# Designing a minibinder for an integron gene cassette protein

The target was a bacterial integron gene cassette protein.

Target sequence: MKDLLFVYVDVDDTLVEKTDEGDRPKPAVVRHVCELHKQGALLYCWSTGGEDHARATAQKLGIEGCFAGFLHKPHIFIDDQSAAEWPGFLHVRPDELQTFEDYRREVEKRAE

Starting binder sequence: QSIYRKFSRQLVEELIRLGEAGDPEIVRKAKAILASRDLDSMEIYMALVDLKDDYLAAARRAQ

Folding the sequences together gives this model.
């Protein structure tokens, strides 16, 4: 039985990078969001810049519909574990994207 | 939308500069992509990025 993958996607330096001419889309990450959505992942977009910034950026990129929700990144999360200790947690950097099947396999491995 | 058109034009300018060093075909391809009527602005941007990545990969193989 395969569980739904929950994926949280950062905005700044992940979906876009700052330039002198504004926020430039990072194409590998934008494309990746679209593909994960098509493959059935449940995606949330979050930012230290807040929910409105996250939503507005996704709107400008044309990928708002790929996300189930938009959030401010927490200043504090209260949990008996750090994120690195969560069963099945996987941190992926924007330059280290993998396939949906690779994620599913690695998440299952780490949840054991 | 307009974010993609803005950066697509900048990317075409970059590709022109790269092509001046050796490969006029890349310039022709970049201009054709930018002028496409079959692709939306996101698809144009993605196609131009793919063109640049292909060019740079080919240049590394020729070293």
């Amino acid at each position: 039985m395969k569980d739904l993958l929950f994926v949280y996607v950062d905005v700044d330096d992940t979906l876009v990078e700052k330039t002198d001419e504004g926020d430039r889309p990072k194409p590998a990450v934008v494309r990746h969001v679209c593909e994960l959505h098509k493959q059935g992942a449940l995606l949330y977009c979050w930012s230290t810049g807040g929910e409105d910034h996250a939503r507005a950026t996704a709107q400008k990129l044309g990928i708002e519909g790929c996300f189930a929700g938009f959030l401010h990144k927490p200043h504090i999360f209260i949990d008996d574990q750090s994120a690195a200790e969560w069963p099945g947690f996987l941190h992926v950097r924007p330059d280290e994207l993998q396939t949906f099947e690779d994620y599913r396999r690695e998440v299952e491995k780490r949840a054991e | 939308q307009s974010i993609y058109r803005k950066f697509s034009r900048q990317l075409v300018e970059e590709l022109i500069r790269l092509g001046e060093a050796g490969d006029p075909e890349i310039v022709r391809k970049a201009k054709a992509i930018l002028a496409s009527r079959d692709l939306d602005s996101m698809e144009i941007y993605m196609a131009l990025v793919d063109l640049k990545d292909d060019y740079l990969a080919a240049a590394r193989r020729a070293q």

All structures and effects on binding were predicted by computation, and none was measured.

## The contacts of helices 1 and 3

The p.Tyr4Val, p.Lys6Tyr, p.Met46Phe mutant was predicted to bind far worse than the starting design, which served as the template. No reliable pose emerged. In the template's helix 1, Tyr4 and Lys6 hydrogen-bonded to the target backbone at Leu61 and Glu21, respectively, while Met46 in helix 3 lay against the target's Pro27, Val30 and Arg31. Valine lacks tyrosine's reach, but any of the swaps could have been responsible.

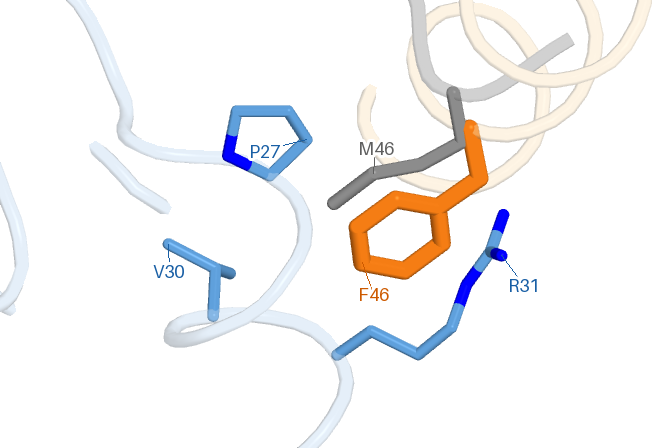
The p.Met46Phe swap beside target Pro27, Val30 and Arg31, with the old side chain gray, the new one orange and target residues blue. Dashes in these pictures mark polar contacts in a single prediction; a bond that most other predictions lack is treated as absent in the text.

With p.Ile3Tyr, p.Phe7Trp and p.Met46Lys in place, the modelled binder appeared to underperform the template. Tyr3 kept isoleucine's contact with target Pro25, reached Lys60 and Leu61, and hydrogen-bonded to the Asp23 backbone. Trp7 added Gly22 to the target residues that phenylalanine had covered. Lys46, however, left target Val30 and brought a positive charge near Arg31, and the binder's Asp50 lost its salt bridge to that arginine. Repulsion may have outweighed the added contacts.

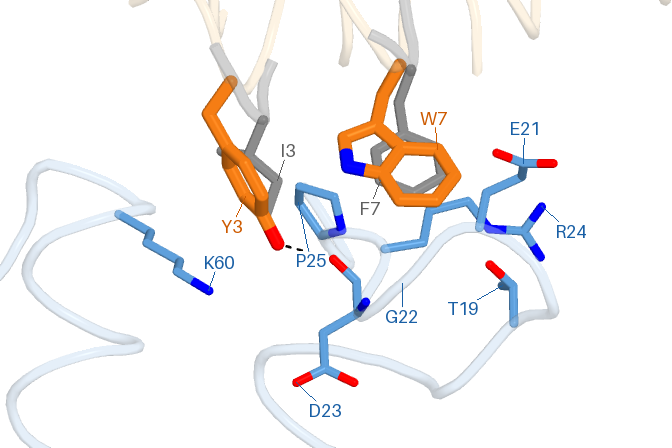
The p.Phe7Trp and p.Ile3Tyr swaps with target Glu21 through Pro25 and Lys60.

Within the binder, p.Phe7Ser, p.Gln10Tyr and p.Met42Leu sharply decreased predicted affinity, leaving no dependable pose. The template's Gln10 and Met42 only grazed the target, whereas Phe7 rested on its Glu21, Asp23, Arg24 and Pro25. Exchanging that broad ring for a small polar group was the likeliest cause.

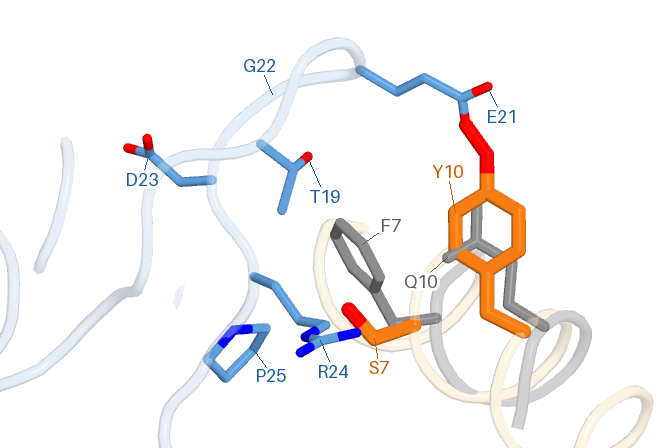
The p.Phe7Ser and p.Gln10Tyr swaps with target Thr19 and Glu21 through Pro25.

## The aromatic residues around target Pro25

The p.Tyr4His, p.Phe7His mutant was expected to bind far more weakly, and could not be placed with confidence. Both original rings leaned on target Pro25, whose own ring makes a good partner for aromatic faces. Histidine is aromatic too, but perhaps too small and polar for one or both sites.

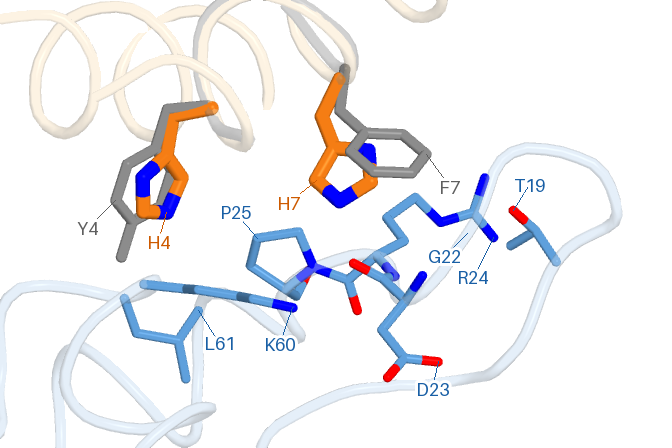
The p.Tyr4His and p.Phe7His swaps, overlaid on the template's pose, near target Pro25 and Leu61.

With p.Tyr4Leu and p.Gln10Ser in place, the binder fell far below the template in the predictions and had no settled pose. Leucine preserved the hydrophobic character of position 4, but its side chain could not hydrogen-bond to the backbone of target Leu61. Since the binder's Gln10 was marginal, losing the tyrosine probably mattered more.

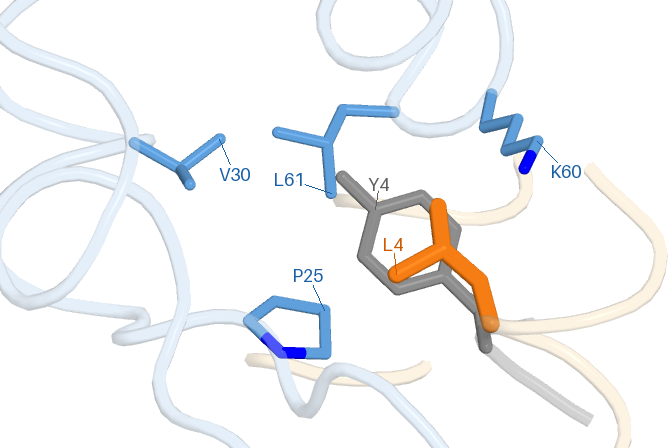
The p.Tyr4Leu swap with target Pro25, Val30, Lys60 and Leu61.

The pairing of p.Tyr4Phe and p.Asp50Glu greatly lowered computed affinity, and no credible complex formed. Both swaps were conservative, yet phenylalanine lacked the hydroxyl that presumably bonded to target Leu61, and glutamate lengthened the side chain paired with target Arg31. One or both polar contacts may have demanded exact geometry.

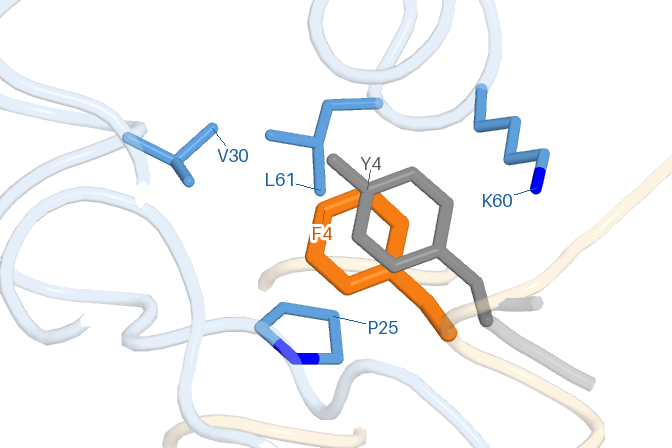
The p.Tyr4Phe swap with target Pro25, Val30, Lys60 and Leu61.

The p.Ile3Leu, p.Phe7His, p.Met46Ile mutant was predicted to bind much worse, with its position unresolved. The first two swaps altered side chains lying on target Pro25. The third put a stiffer, branched residue where methionine had stretched across target Pro27, Val30 and Arg31. Histidine at position 7 was again suspect, though not tested alone.

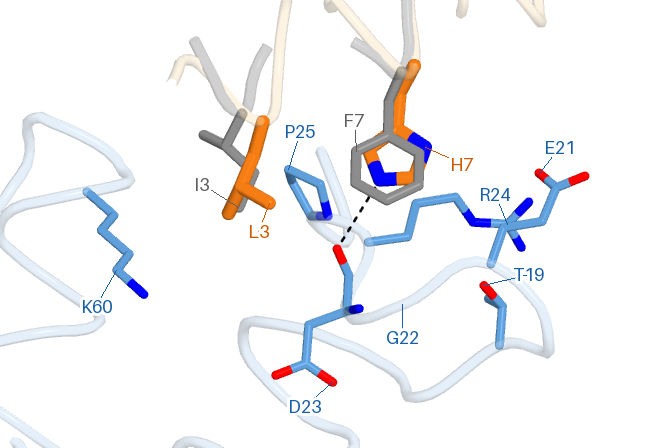
The p.Phe7His and p.Ile3Leu swaps with target Glu21 through Pro25 and Lys60.

## The patch at target Pro27 and its neighbours

With p.Met46Leu and p.Val49Phe in place, the modelled binder badly underperformed the template and found no trustworthy pose. Both original side chains touched target Pro27. Leucine roughly matched methionine in volume, but phenylalanine was much bulkier than valine and may have crowded the proline.

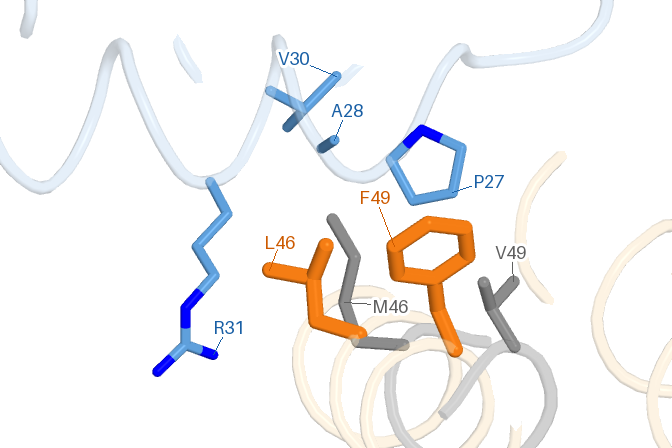
The p.Met46Leu and p.Val49Phe swaps with target Pro27, Ala28, Val30 and Arg31.

Back in helix 1, p.Tyr4Phe and p.Phe7Met reduced predicted affinity steeply, and the binding mode became uncertain. Both replacements were hydrophobic, but the binder gave up a hydroxyl beside target Leu61 and a flat ring over Pro25. Hydrophobicity alone seemed insufficient for this pair.

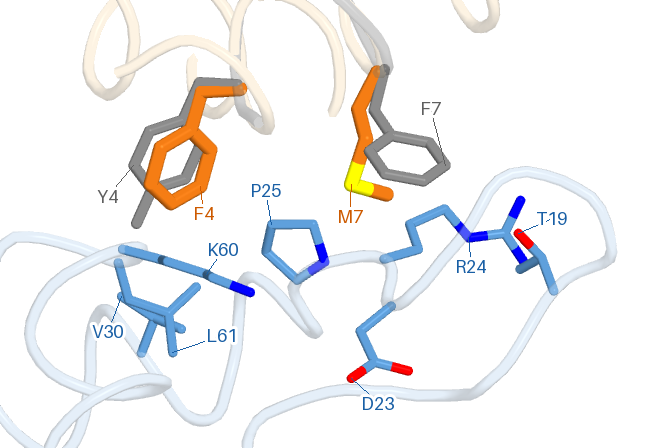
The p.Phe7Met and p.Tyr4Phe swaps, overlaid on the template's pose, near target Arg24, Pro25 and Leu61.

The p.Phe7Gln, p.Tyr45Thr mutant was computed to bind far worse and gave no convincing pose. The template's Tyr45, in helix 3, contacted target Pro25 and Pro27 and hydrogen-bonded to the Pro25 backbone. Threonine retained a hydroxyl but probably could not span that distance, while glutamine removed a second ring from around Pro25.

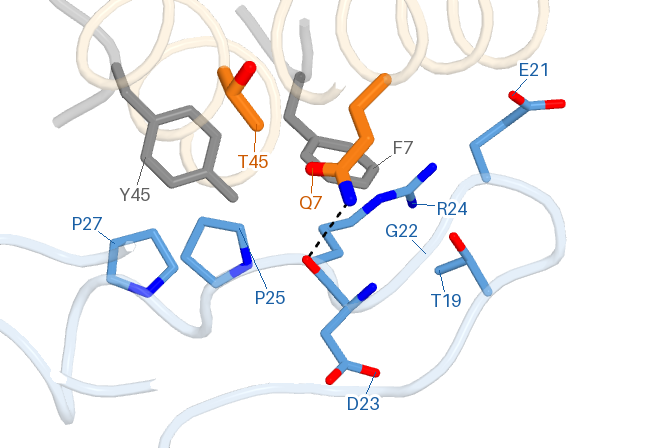
The p.Phe7Gln and p.Tyr45Thr swaps with target Glu21 through Pro25 and Pro27.

With p.Ile3Val, p.Tyr45Pro and p.Asp50Asn in place, predicted binding dropped far below the template's, with no clear pose. Valine shortened a side chain touching target Pro25, and asparagine removed the charge facing Arg31. Proline both eliminated the binder's Tyr45 ring and risked distorting helix 3, since it has no backbone amide hydrogen.

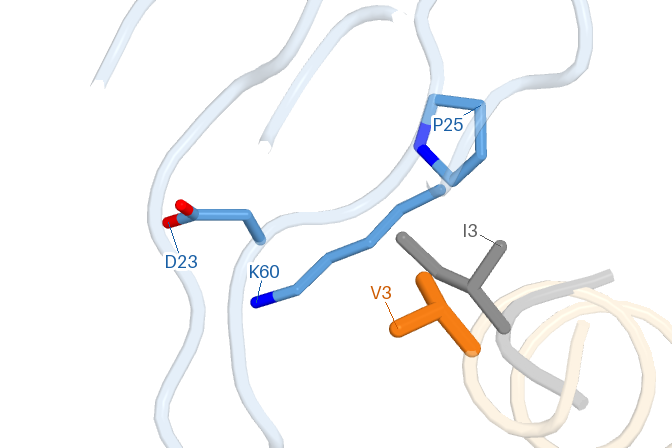
The p.Ile3Val swap, overlaid on the template's pose, near target Asp23, Pro25 and Lys60.

## The amino terminus and helix 3

Within the binder, p.Gln1Asn and p.Val49Ser increased predicted affinity, and this mutant became the template. Asn1, in the terminal loop, brushed target Lys60 just as glutamine had, and Ser49 lay against Pro27 as valine had. These contacts did not explain the gain, and neither swap could be credited alone. Elsewhere in the new template, Gln10 hydrogen-bonded to target Glu21.

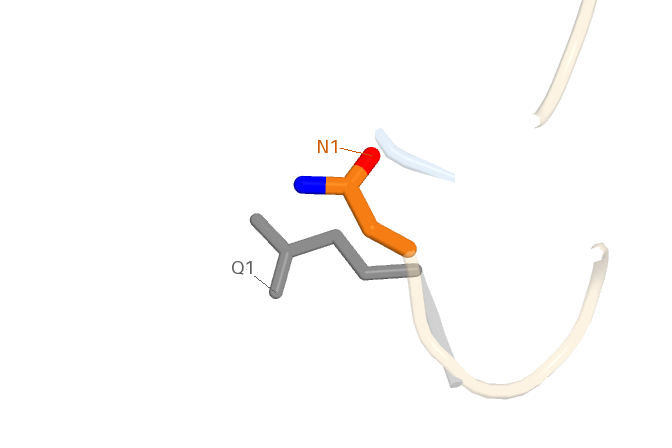
The p.Gln1Asn swap, with no target residue near enough to be drawn.

The p.Tyr4Asn, p.Met46Thr, p.Asp50Glu mutant was predicted to bind far worse than the new template and lacked a reliable pose. Asparagine can donate a hydrogen bond, but was probably too short to reach target Leu61 as tyrosine had. Threonine offered less nonpolar surface to target Pro27, and glutamate lengthened the partner of Arg31.

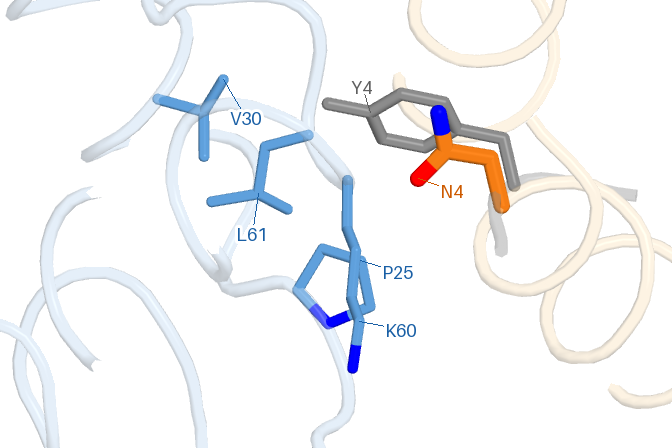
The p.Tyr4Asn swap with target Pro25, Val30, Lys60 and Leu61.

With p.Tyr45Met and p.Ser49Asp in place, the modelled binder greatly underperformed the template, although it retained a pose. Met45 still touched target Pro27 but lost both the packing and the backbone hydrogen bond that tyrosine had made with Pro25. Asp49 also stayed against Pro27, setting a charge beside a nonpolar ring. Either effect could have been costly.

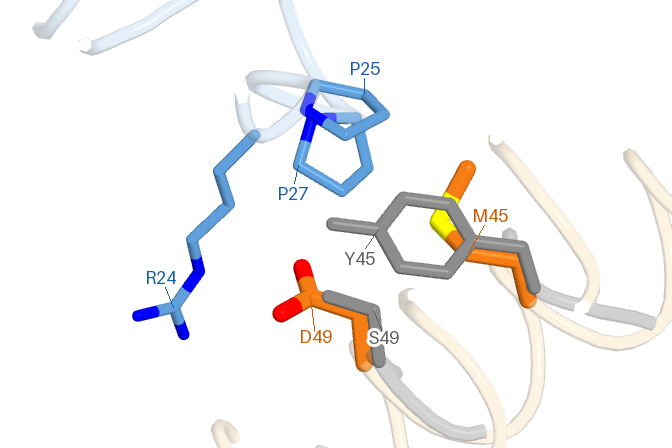
The p.Tyr45Met and p.Ser49Asp swaps with target Arg24, Pro25 and Pro27.

## The charged target residues Glu21 and Arg31

The combination of p.Phe7Ile, p.Gln10Phe and p.Asp50Val cut computed affinity severely and left the pose undetermined. Isoleucine replaced the ring covering target Gly22 through Pro25. The other new side chains could neither hydrogen-bond to target Glu21 nor pair with Arg31, so the cost could not be assigned to one site.

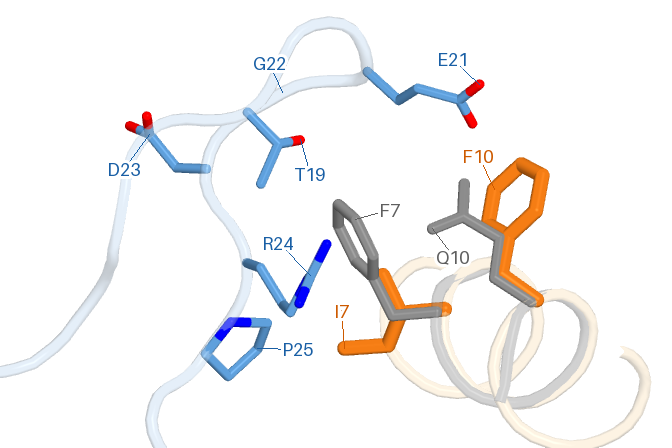
The p.Phe7Ile and p.Gln10Phe swaps, overlaid on the template's pose, near target Glu21 through Pro25.

The p.Lys6Asp, p.Met42Ile, p.Asp50Tyr mutant was expected to bind far worse, and no firm placement was found. The template's Met42 only skimmed target Leu61, Gly62 and Ile63, making the charge changes more plausible causes. Aspartate put an acid near target Glu21, where lysine had packed and bonded, and tyrosine removed the countercharge to Arg31.

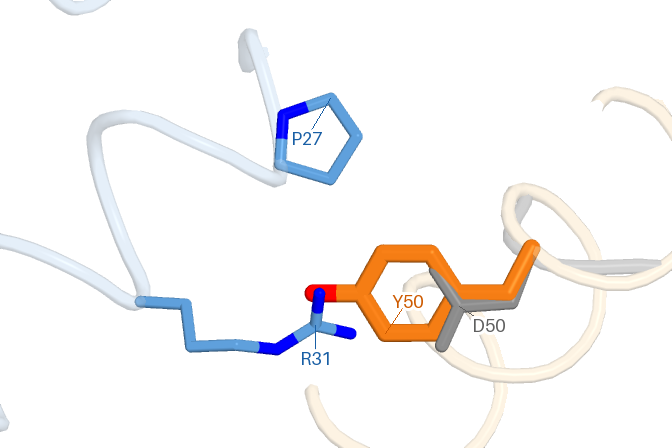
The p.Asp50Tyr swap, overlaid on the template's pose, near target Pro27 and Arg31.

With p.Tyr4Phe, p.Met42Ile and p.Asp50Ala in place, the binder trailed the template widely in predicted binding, without a dependable pose. It lacked the groups that had bonded to target Leu61 and Arg31. Every mutant carrying Phe4 had fared this way, suggesting a role for the hydroxyl, although other swaps always accompanied it.

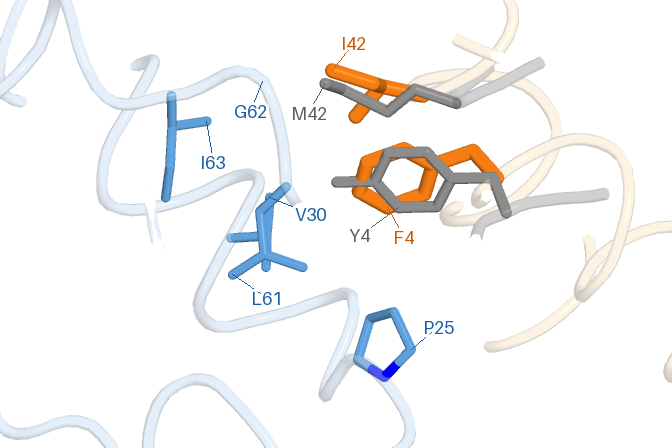
The p.Tyr4Phe and p.Met42Ile swaps with target Pro25, Val30 and Leu61 through Ile63.

Within helix 1, p.Phe7Leu and p.Gln10Asn markedly decreased predicted affinity, and the complex could not be modelled confidently. Leucine lacked the flat face that had covered target Gly22 through Pro25, and the shorter asparagine may have fallen short of Glu21.

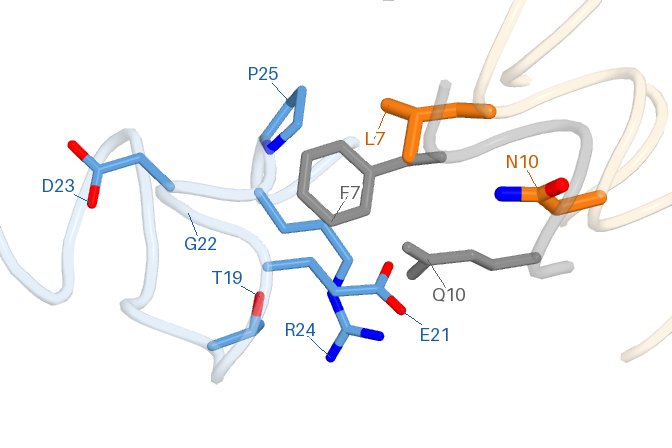
The p.Phe7Leu and p.Gln10Asn swaps with target Thr19 and Glu21 through Pro25.

The p.Arg9Lys, p.Gln10Ile, p.Met46Leu mutant was predicted to bind better and became the template. Position 9 made no lasting target contact before or after. Ile10 traded the hydrogen bond to target Glu21 for packing against it. Leu46 kept target Pro27 and Arg31 but left Val30, which the binder's Met42 now touched, and Asn1 hydrogen-bonded to the backbone of target Lys60. No swap was isolated, but leucine's acceptance here suggested that Phe49 had been the trouble in the earlier Leu46 mutant.

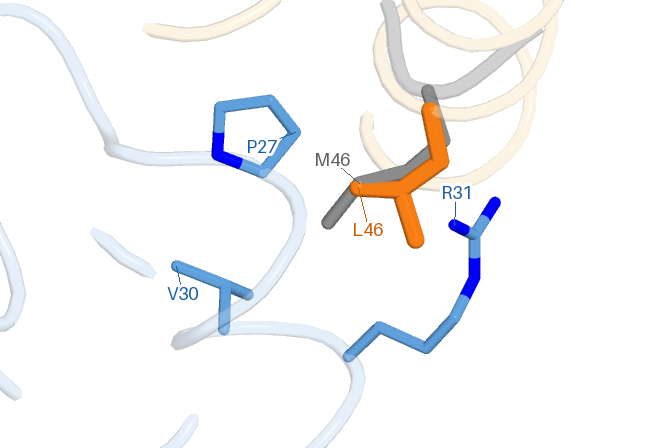
The p.Met46Leu swap with target Pro27, Val30 and Arg31.

## The interface as a whole

That mutant was the best overall, with a confidently modelled interface and far better predicted binding than the starting design. It carried p.Gln1Asn, p.Arg9Lys, p.Gln10Ile, p.Met46Leu and p.Val49Ser.

Final binder sequence: NSIYRKFSKILVEELIRLGEAGDPEIVRKAKAILASRDLDSMEIYLALSDLKDDYLAAARRAQ

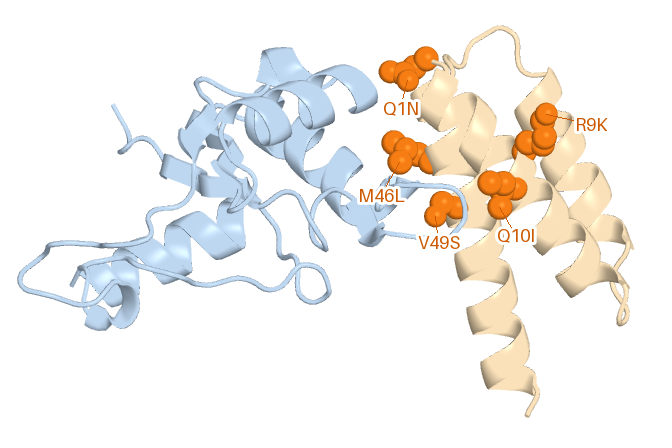
The whole final complex, with the target pale blue, the binder pale orange and side chains that differ from the start as orange spheres.

The predictions favored three aromatic binder residues around target Pro25: Tyr4 bonded to the Leu61 backbone, Tyr45 bonded to the Pro25 backbone, and Phe7 spread over Glu21 through Pro25. Alongside them, the best design kept Ile3 on target Pro25 and Leu61, Lys6 beside Glu21 and Asp50 paired with Arg31. It also suited the target to have a medium-sized nonpolar side chain at binder position 46 and a small, uncharged one at 49, both against Pro27. Positions 1, 9 and 10 accepted change.

Because swaps always came in groups, these preferences remained inferences. The predictions argued against replacing either tyrosine, shrinking Phe7, altering Asp50, bringing positive charge toward target Arg31 or an acid toward Glu21, and placing bulk or charge at binder position 49.